# Substitutions in a helical minibinder against a Parnassius mnemosyne ZAD domain-containing protein

Target sequence: MAYFSEICRICLCDNVRMYVLKKTGLENLYKTLTNSFMDEDEEPIIICFTCHARLIRCRTLQQQAIESNAILEQLLAGGSMVLSVPSIKTYKSPS

Starting binder: PDEEERQEVKARRLIYFFRFFDRAMDKLLEALGPDNPEARRLARQIKAVIAETIELAEQMDPRAKALIEEFRDLFFQLRAVLQRSQ

Computed backbone of the complex, before any changes:
Amino acid sequence: MAYFSEICRICLCDNVRMYVLKKTGLENLYKTLTNSFMDEDEEPIIICFTCHARLIRCRTLQQQAIESNAILEQLLAGGSMVLSVPSIKTYKSPS
Amino acid sequence: PDEEERQEVKARRLIYFFRFFDRAMDKLLEALGPDNPEARRLARQIKAVIAETIELAEQMDPRAKALIEEFRDLFFQLRAVLQRSQ
């Protein structure tokens, strides 16, 4: 009996739970982190469950960074600090 | 889908994965100068393991699995060598 395993594109592990990157909703984040990928016609990029969880945490951080930077840019442009996000008194709650 | 079809999909994905790394090793060898012989040696060893793994996977031979561990070990060694070169 033959057993083959996919290999995680990020950490190169095998024989663990794998996800097809495109089906996770994390493909855009992955493209941003790697600043390139080869070809959309090619076989799907596979990532393991651990790297999947790491990418989710990275997306959360990315969203927090974007929100914080937007606030700071408004302040530096001399505008009011009035925020349109639900929690204007905290910067650690992503929306 | 039966188990044989599932294994064929996994083998195809494995072959594609290694073809990607084979191209990366070619690019690395083009970029390496003569003053990094350890990195060149590791890249050539990785290409040899890739070629054997692809051949076995094309034959649906389960021995391809053992070569994945060898590939991973060599790649981490190569990465360490490249990091020391910076």

The site on the target, a ZAD domain-containing protein from Parnassius mnemosyne, was mostly loop. It ran from Met1 to Asp14 and took in an acidic stretch from Asp41 to Glu43, with strand residue Ile46 nearby. The 86-residue binder met it mainly through helices 1 and 3. All structures and binding outcomes here were computed, and none was checked by experiment.

Each variant was compared with its parent, the best design up to that point. Residues belong to the binder unless marked as the target's.

## Around target Leu12, Arg9 and Phe4

Variant 1 put glutamine in place of Ala24, asparagine in place of Asp61 and tryptophan in place of Phe71. Ala24 had no stable contact, while Asp61 grazed target Phe4 and Phe71 grazed target Leu12. It was predicted to bind more tightly and became the parent. Trp71 packed against target Ile7 and Leu12, whereas Gln24 and Asn61 added no contacts. The larger ring plausibly covered this hydrophobic patch better, though the three substitutions were not separated.

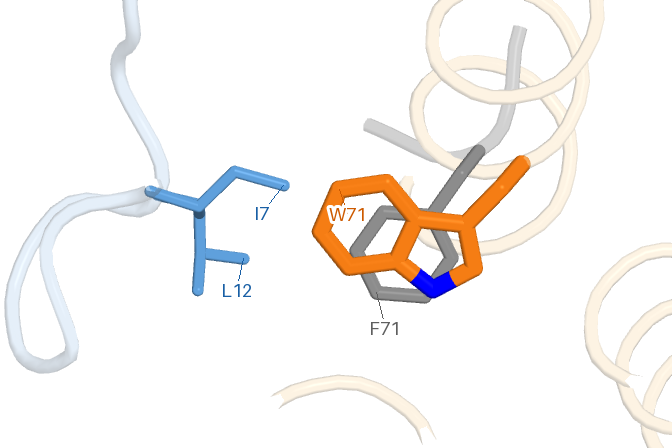
Tryptophan in place of Phe71 beside target Ile7 and Leu12, with the old side chain gray, the new one orange and target residues blue. These views use one predicted model apiece and draw its polar contacts as dashes; the description keeps to bonds found in a majority of the models.

Variant 2 had proline in place of Phe20, a helix 1 residue lying against target Arg9. Predicted binding was weaker. Pro20 made no lasting contact, so the likely costs were losing a ring against the arginine and straining the helix with proline.

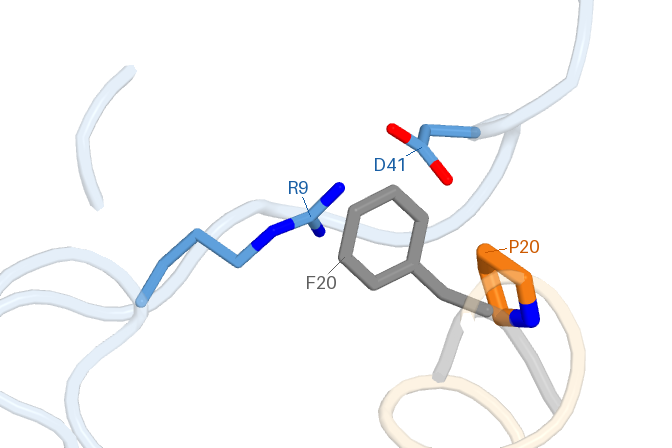
Proline in place of Phe20, with target Arg9 and Asp41.

Variant 3 used valine in place of Ala57, which only brushed target Phe4 from helix 2. This design was predicted to bind more tightly and was carried forward. Val57 packed against target Phe4, as Leu14 now did too. The extra methyl groups probably filled space around the target's ring.

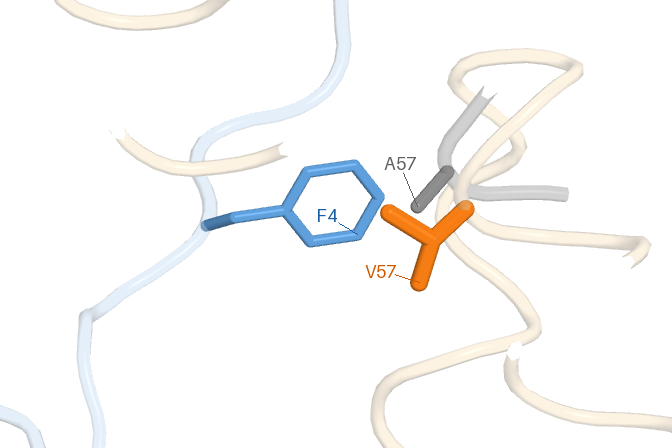
Valine in place of Ala57, next to target Phe4.

Variant 4 combined methionine in place of Phe17 with phenylalanine in place of Met60. Phe17 had touched target Ile7, Arg9 and Leu12, and loop residue Met60 had touched target Phe4. Predicted binding was essentially unchanged, so the parent stayed. Met17 kept only target Ile7, while Phe60 met target Met1 and formed a backbone hydrogen bond with target Ala2. Gains and losses may have cancelled.

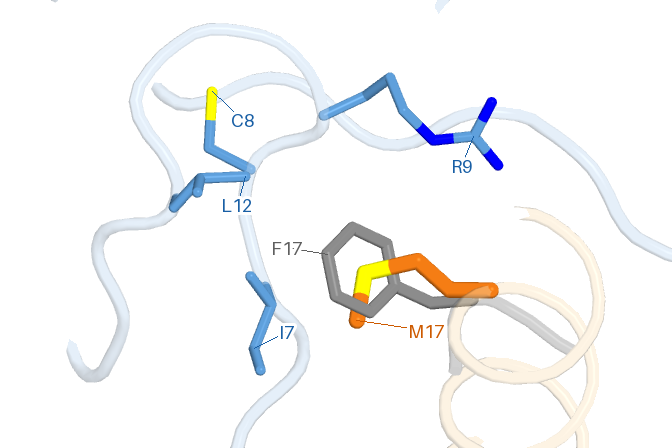
Methionine in place of Phe17, with target Ile7, Cys8, Arg9 and Leu12.

## The target's N-terminus and acidic loop

Variant 5 placed glutamate at Gln7 and arginine at both Tyr16 and Phe20. Gln7 had packed on target Tyr3 and hydrogen-bonded to the backbone of target Phe4. Tyr16 had contacted target Glu42 and Glu43, and Phe20 target Arg9. The model predicted much weaker binding. Glu7 shifted to target Ala2 and the Tyr3 backbone, and Arg16 and Arg20 formed salt bridges with target Glu43 and Asp41, respectively. However, Arg12 lost its own bridge to target Glu43, and Arg20 sat near the like charge of target Arg9. Competition and repulsion may have outweighed the new pairs.

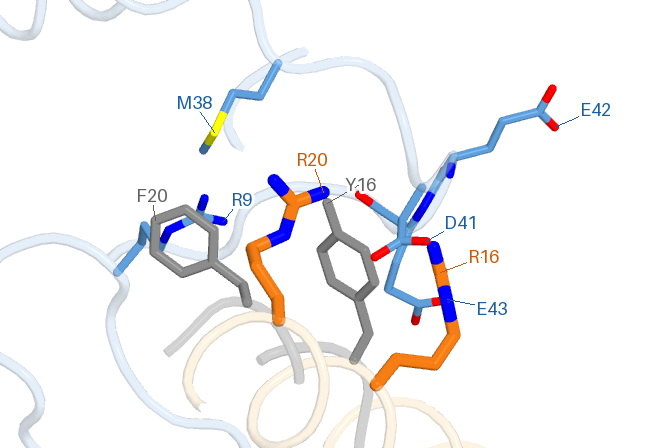
Arginine in place of Tyr16 and Phe20, with target Arg9, Met38, Asp41, Glu42 and Glu43.

Variant 6 had phenylalanine in place of Gln7 and isoleucine in place of Lys65. Both old residues touched target Tyr3 and hydrogen-bonded to the nearby target backbone. It was predicted to bind far more weakly, with no reliable docked structure. Neither new side chain can form hydrogen bonds, which may explain the loss.

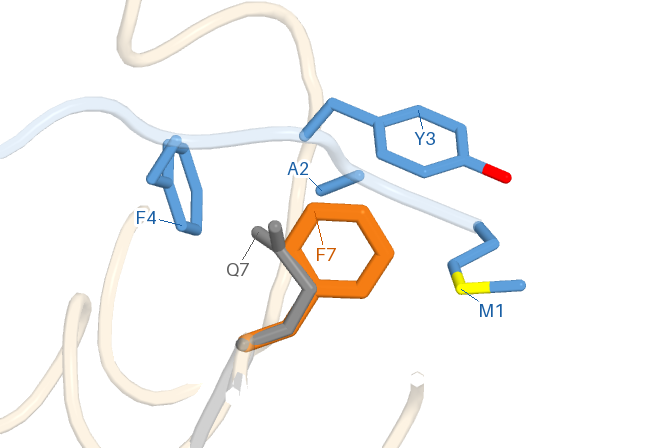
Phenylalanine in place of Gln7, laid onto the parent's pose, with target Met1, Ala2, Tyr3 and Phe4.

Variant 7 put glycine in place of Tyr16 and histidine in place of Phe21. The tyrosine had hydrogen-bonded to target Glu42 and packed on it and target Glu43, while Phe21 grazed target Leu12. Tighter binding was predicted, making this the new parent. Gly16 and His21 made only marginal contact, but Arg23 gained a salt bridge to target Asp41 and Phe76 packed on target Leu12. Removing the tyrosine may have let the acidic loop settle closer, although neither substitution was tested alone.

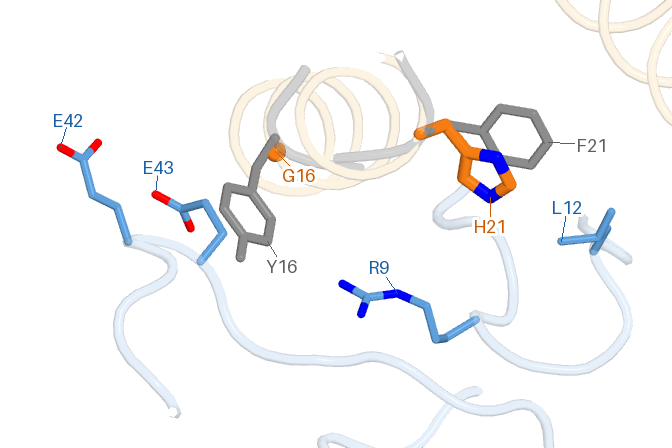
Glycine in place of Tyr16 and histidine in place of Phe21, with target Arg9, Leu12, Glu42 and Glu43.

## Along target Phe4 to Leu12

Variant 8 introduced valine in place of Gln7, histidine in place of Arg13 and valine in place of Leu14. Gln7 had held target Tyr3 and the Phe4 backbone, and Leu14 had packed on target Phe4 and Ile7. Arg13 had bridged to target Glu6 and touched target Pro44 and Ile46. The variant was predicted to bind more weakly. Val7 reached only target Ala2, His13 kept some packing but no salt bridge, and Val14 hardly met the target. These shorter side chains probably lacked the necessary reach.

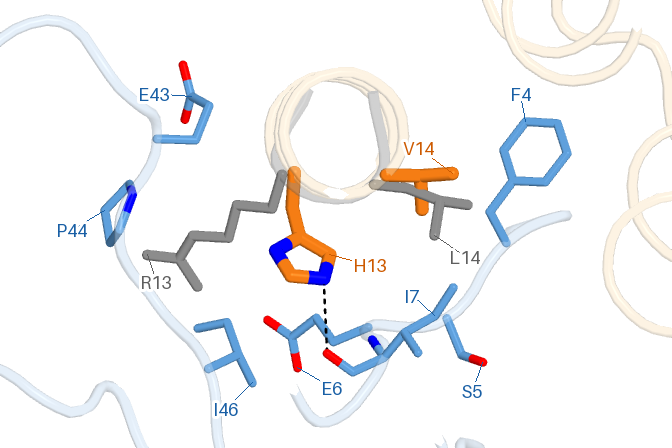
Histidine in place of Arg13 and valine in place of Leu14, with target Phe4 to Ile7, Glu43, Pro44 and Ile46.

Variant 9 carried isoleucine in place of Phe17, phenylalanine in place of Lys65 and glycine in place of Trp71. Phe17 had contacted target Ile7 and Leu12, Lys65 target Phe4 and the Tyr3 backbone, and Trp71 target Leu12. Predicted binding fell sharply, and the binder shifted on the target. Ile17 touched target Ile7 and Arg9, Phe65 lay on target Phe4, Ser5 and Ile7, and Gly71 had no stable partner. Removing both rings from target Leu12 was a plausible cause.

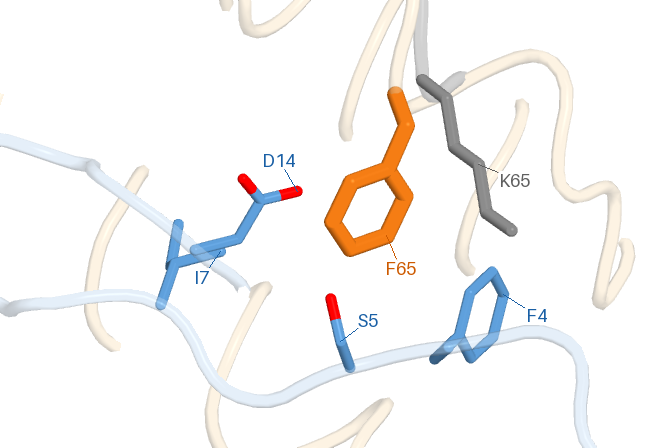
Phenylalanine in place of Lys65, with the old binder laid onto the new pose, beside target Phe4, Ser5, Ile7 and Asp14.

Variant 10 had asparagine in place of Lys10, which lay against target Glu6, and serine in place of Phe20, the partner of target Arg9. It was predicted to bind much more weakly. Asn10 hydrogen-bonded to the backbone of target Phe4, but Ser20 scarcely reached target Arg9, and Arg23 lost its salt bridge. The new hydrogen bond apparently could not replace the lost packing and charge complementarity.

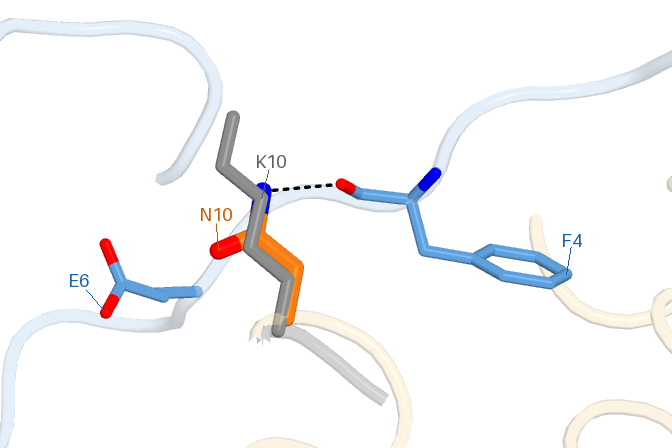
Asparagine in place of Lys10, with target Phe4 and Glu6.

Variant 11 put asparagine in place of Gln7, leucine in place of Phe20 and tyrosine in place of Arg23. The old residues had engaged target Tyr3 and Phe4, Arg9, and Asp41, respectively. The prediction was for far weaker binding. Asn7 still touched target Tyr3 but lost the backbone hydrogen bond, Leu20 only skimmed target Arg9, and Tyr23 made no stable contact. Any of these losses could have contributed.

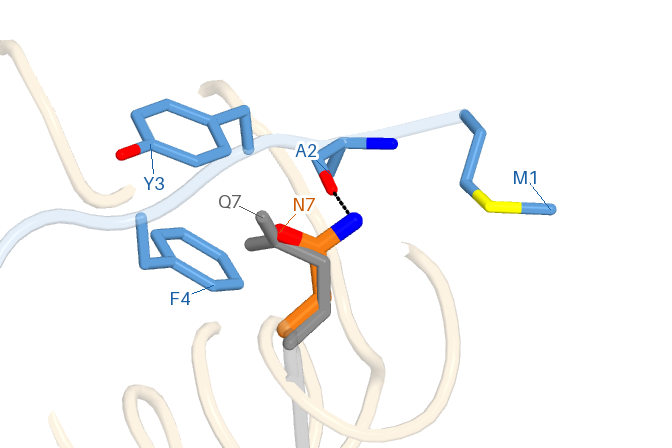
Asparagine in place of Gln7, with target Met1, Ala2, Tyr3 and Phe4.

## Packing against target Ala2, Ile7 and Leu12

Variant 12 combined leucine in place of Phe18, tyrosine in place of Phe20 and lysine in place of Pro62. These had packed on target Ile7, Arg9 and Ala2, respectively. Binding was predicted to be much weaker, and the complex could not be modelled with confidence. That left no contacts from which to judge the individual substitutions.

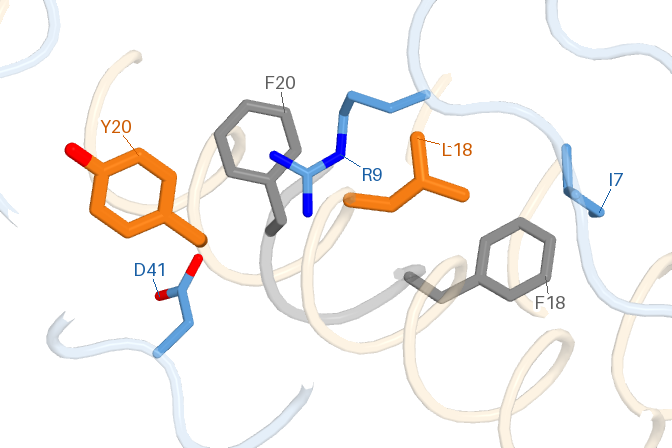
Tyrosine in place of Phe20 and leucine in place of Phe18, laid onto the parent's pose, with target Ile7, Arg9 and Asp41.

Variant 13 had tyrosine in place of both Glu3 and Leu14, plus asparagine in place of Gly16. Glu3 had touched target Tyr3, Leu14 target Phe4 and Ile7, and Gly16 had just grazed target Glu43. It was predicted to bind far more weakly, with no dependable pose. Tyrosine may have been too bulky at position 14, though no contacts were available to confirm this.

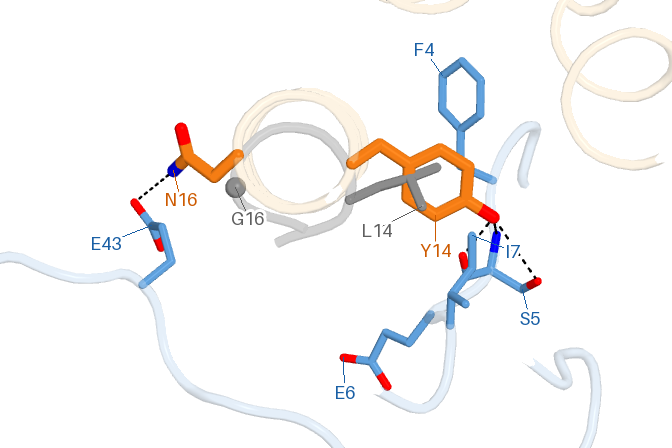
Tyrosine in place of Leu14 and asparagine in place of Gly16, with target Phe4 to Ile7 and Glu43.

Variant 14 used methionine in place of Ala11, phenylalanine in place of Pro62 and glutamine in place of Glu69. Ala11 had brushed target Phe4, Pro62 had rested on target Ala2, and Glu69 had sat near the like charge of target Asp14. Much weaker binding was predicted, and the placement was uncertain. Any relief of charge repulsion was apparently outweighed, perhaps by crowding or by losing the proline.

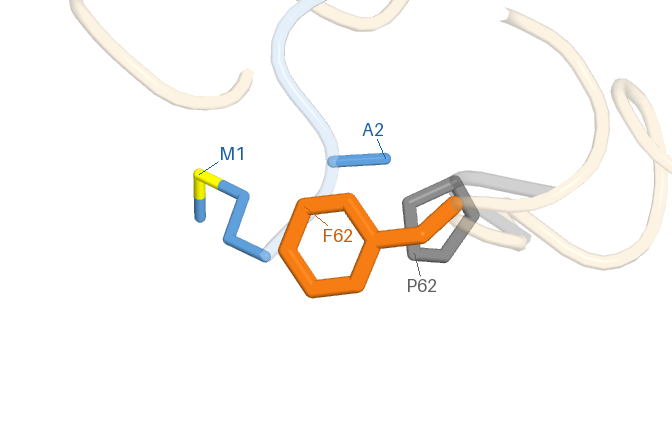
Phenylalanine in place of Pro62, laid onto the parent's pose, with target Met1 and Ala2.

Variant 15 had only valine in place of Pro62, which met target Ala2 from the start of helix 3. It was predicted to bind far more weakly and gave no trustworthy pose. Since even a similarly sized hydrophobic residue fared poorly, proline's backbone constraint probably mattered. Its loss could also account for variants 12 and 14.

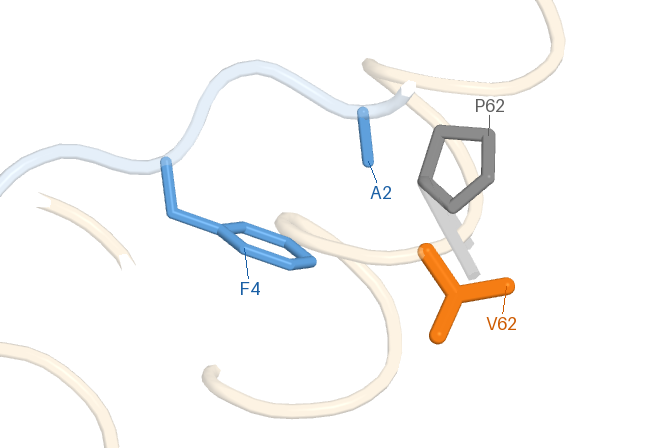
Valine in place of Pro62, laid onto the parent's pose, with target Ala2 and Phe4.

Variant 16 put valine in place of Trp71, which packed on target Leu12. Predicted binding dropped steeply. Val71 made no stable contact, and Phe18 lost its packing on target Ile7. Together with variants 1 and 9, this suggested that position 71 needed a large side chain to reach the patch.

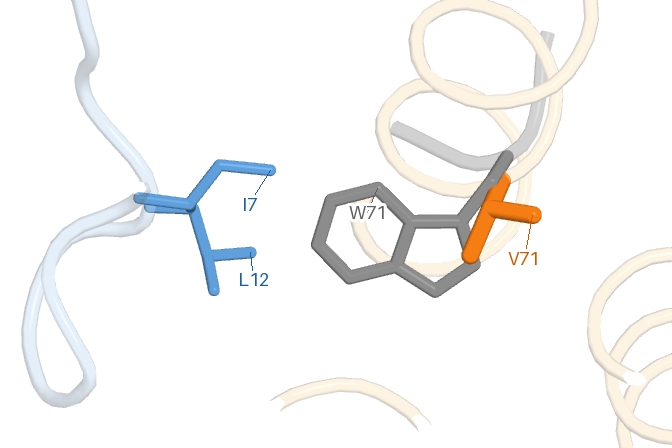
Valine in place of Trp71, with target Ile7 and Leu12.

## The interface as a whole

The best design was variant 7, carrying Gly16, His21, Gln24, Val57, Asn61 and Trp71. It had a confidently modelled interface and was predicted to bind far more tightly than the starting binder.

Final binder: PDEEERQEVKARRLIGFFRFHDRQMDKLLEALGPDNPEARRLARQIKAVIAETIELVEQMNPRAKALIEEWRDLFFQLRAVLQRSQ

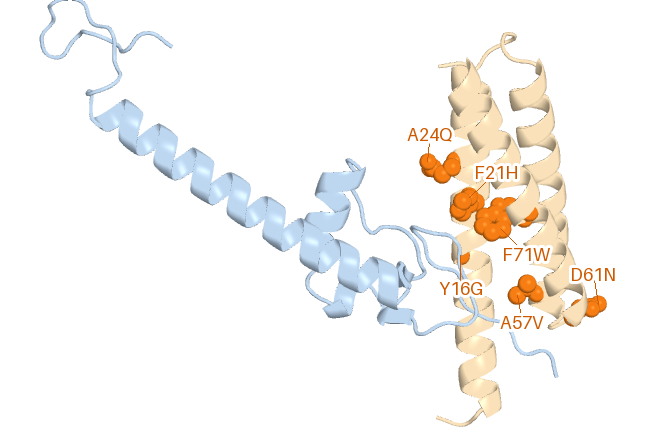
The final complex, with the target pale blue, the binder pale orange and side chains that differ from the start as orange spheres.

The predictions favored hydrophobic cover for target Phe4, Ile7 and Leu12. Leu14, Val57 and Met60 packed on the first, Leu14, Phe17 and Phe18 on the second, and Phe17, Trp71, Phe75 and Phe76 on the third. Single substitutions gave the clearest support for valine at 57, proline at 62, a large ring at 71 and phenylalanine at 20, facing target Arg9.

Around that core, the favored design used Gln7 and Lys65 to hydrogen-bond to the target's N-terminal backbone. Arg12, Arg13, Arg23 and Arg72 paired with target Glu43, Glu6, Asp41 and Asp14, respectively, while position 16 needed no side chain. Evidence for these polar positions came only from modelled contacts and combined substitutions. The predictions argued against replacing Pro62 or shrinking Trp71 or Phe20 and, less directly, against shortening the polar side chains or placing positive charge beside target Arg9.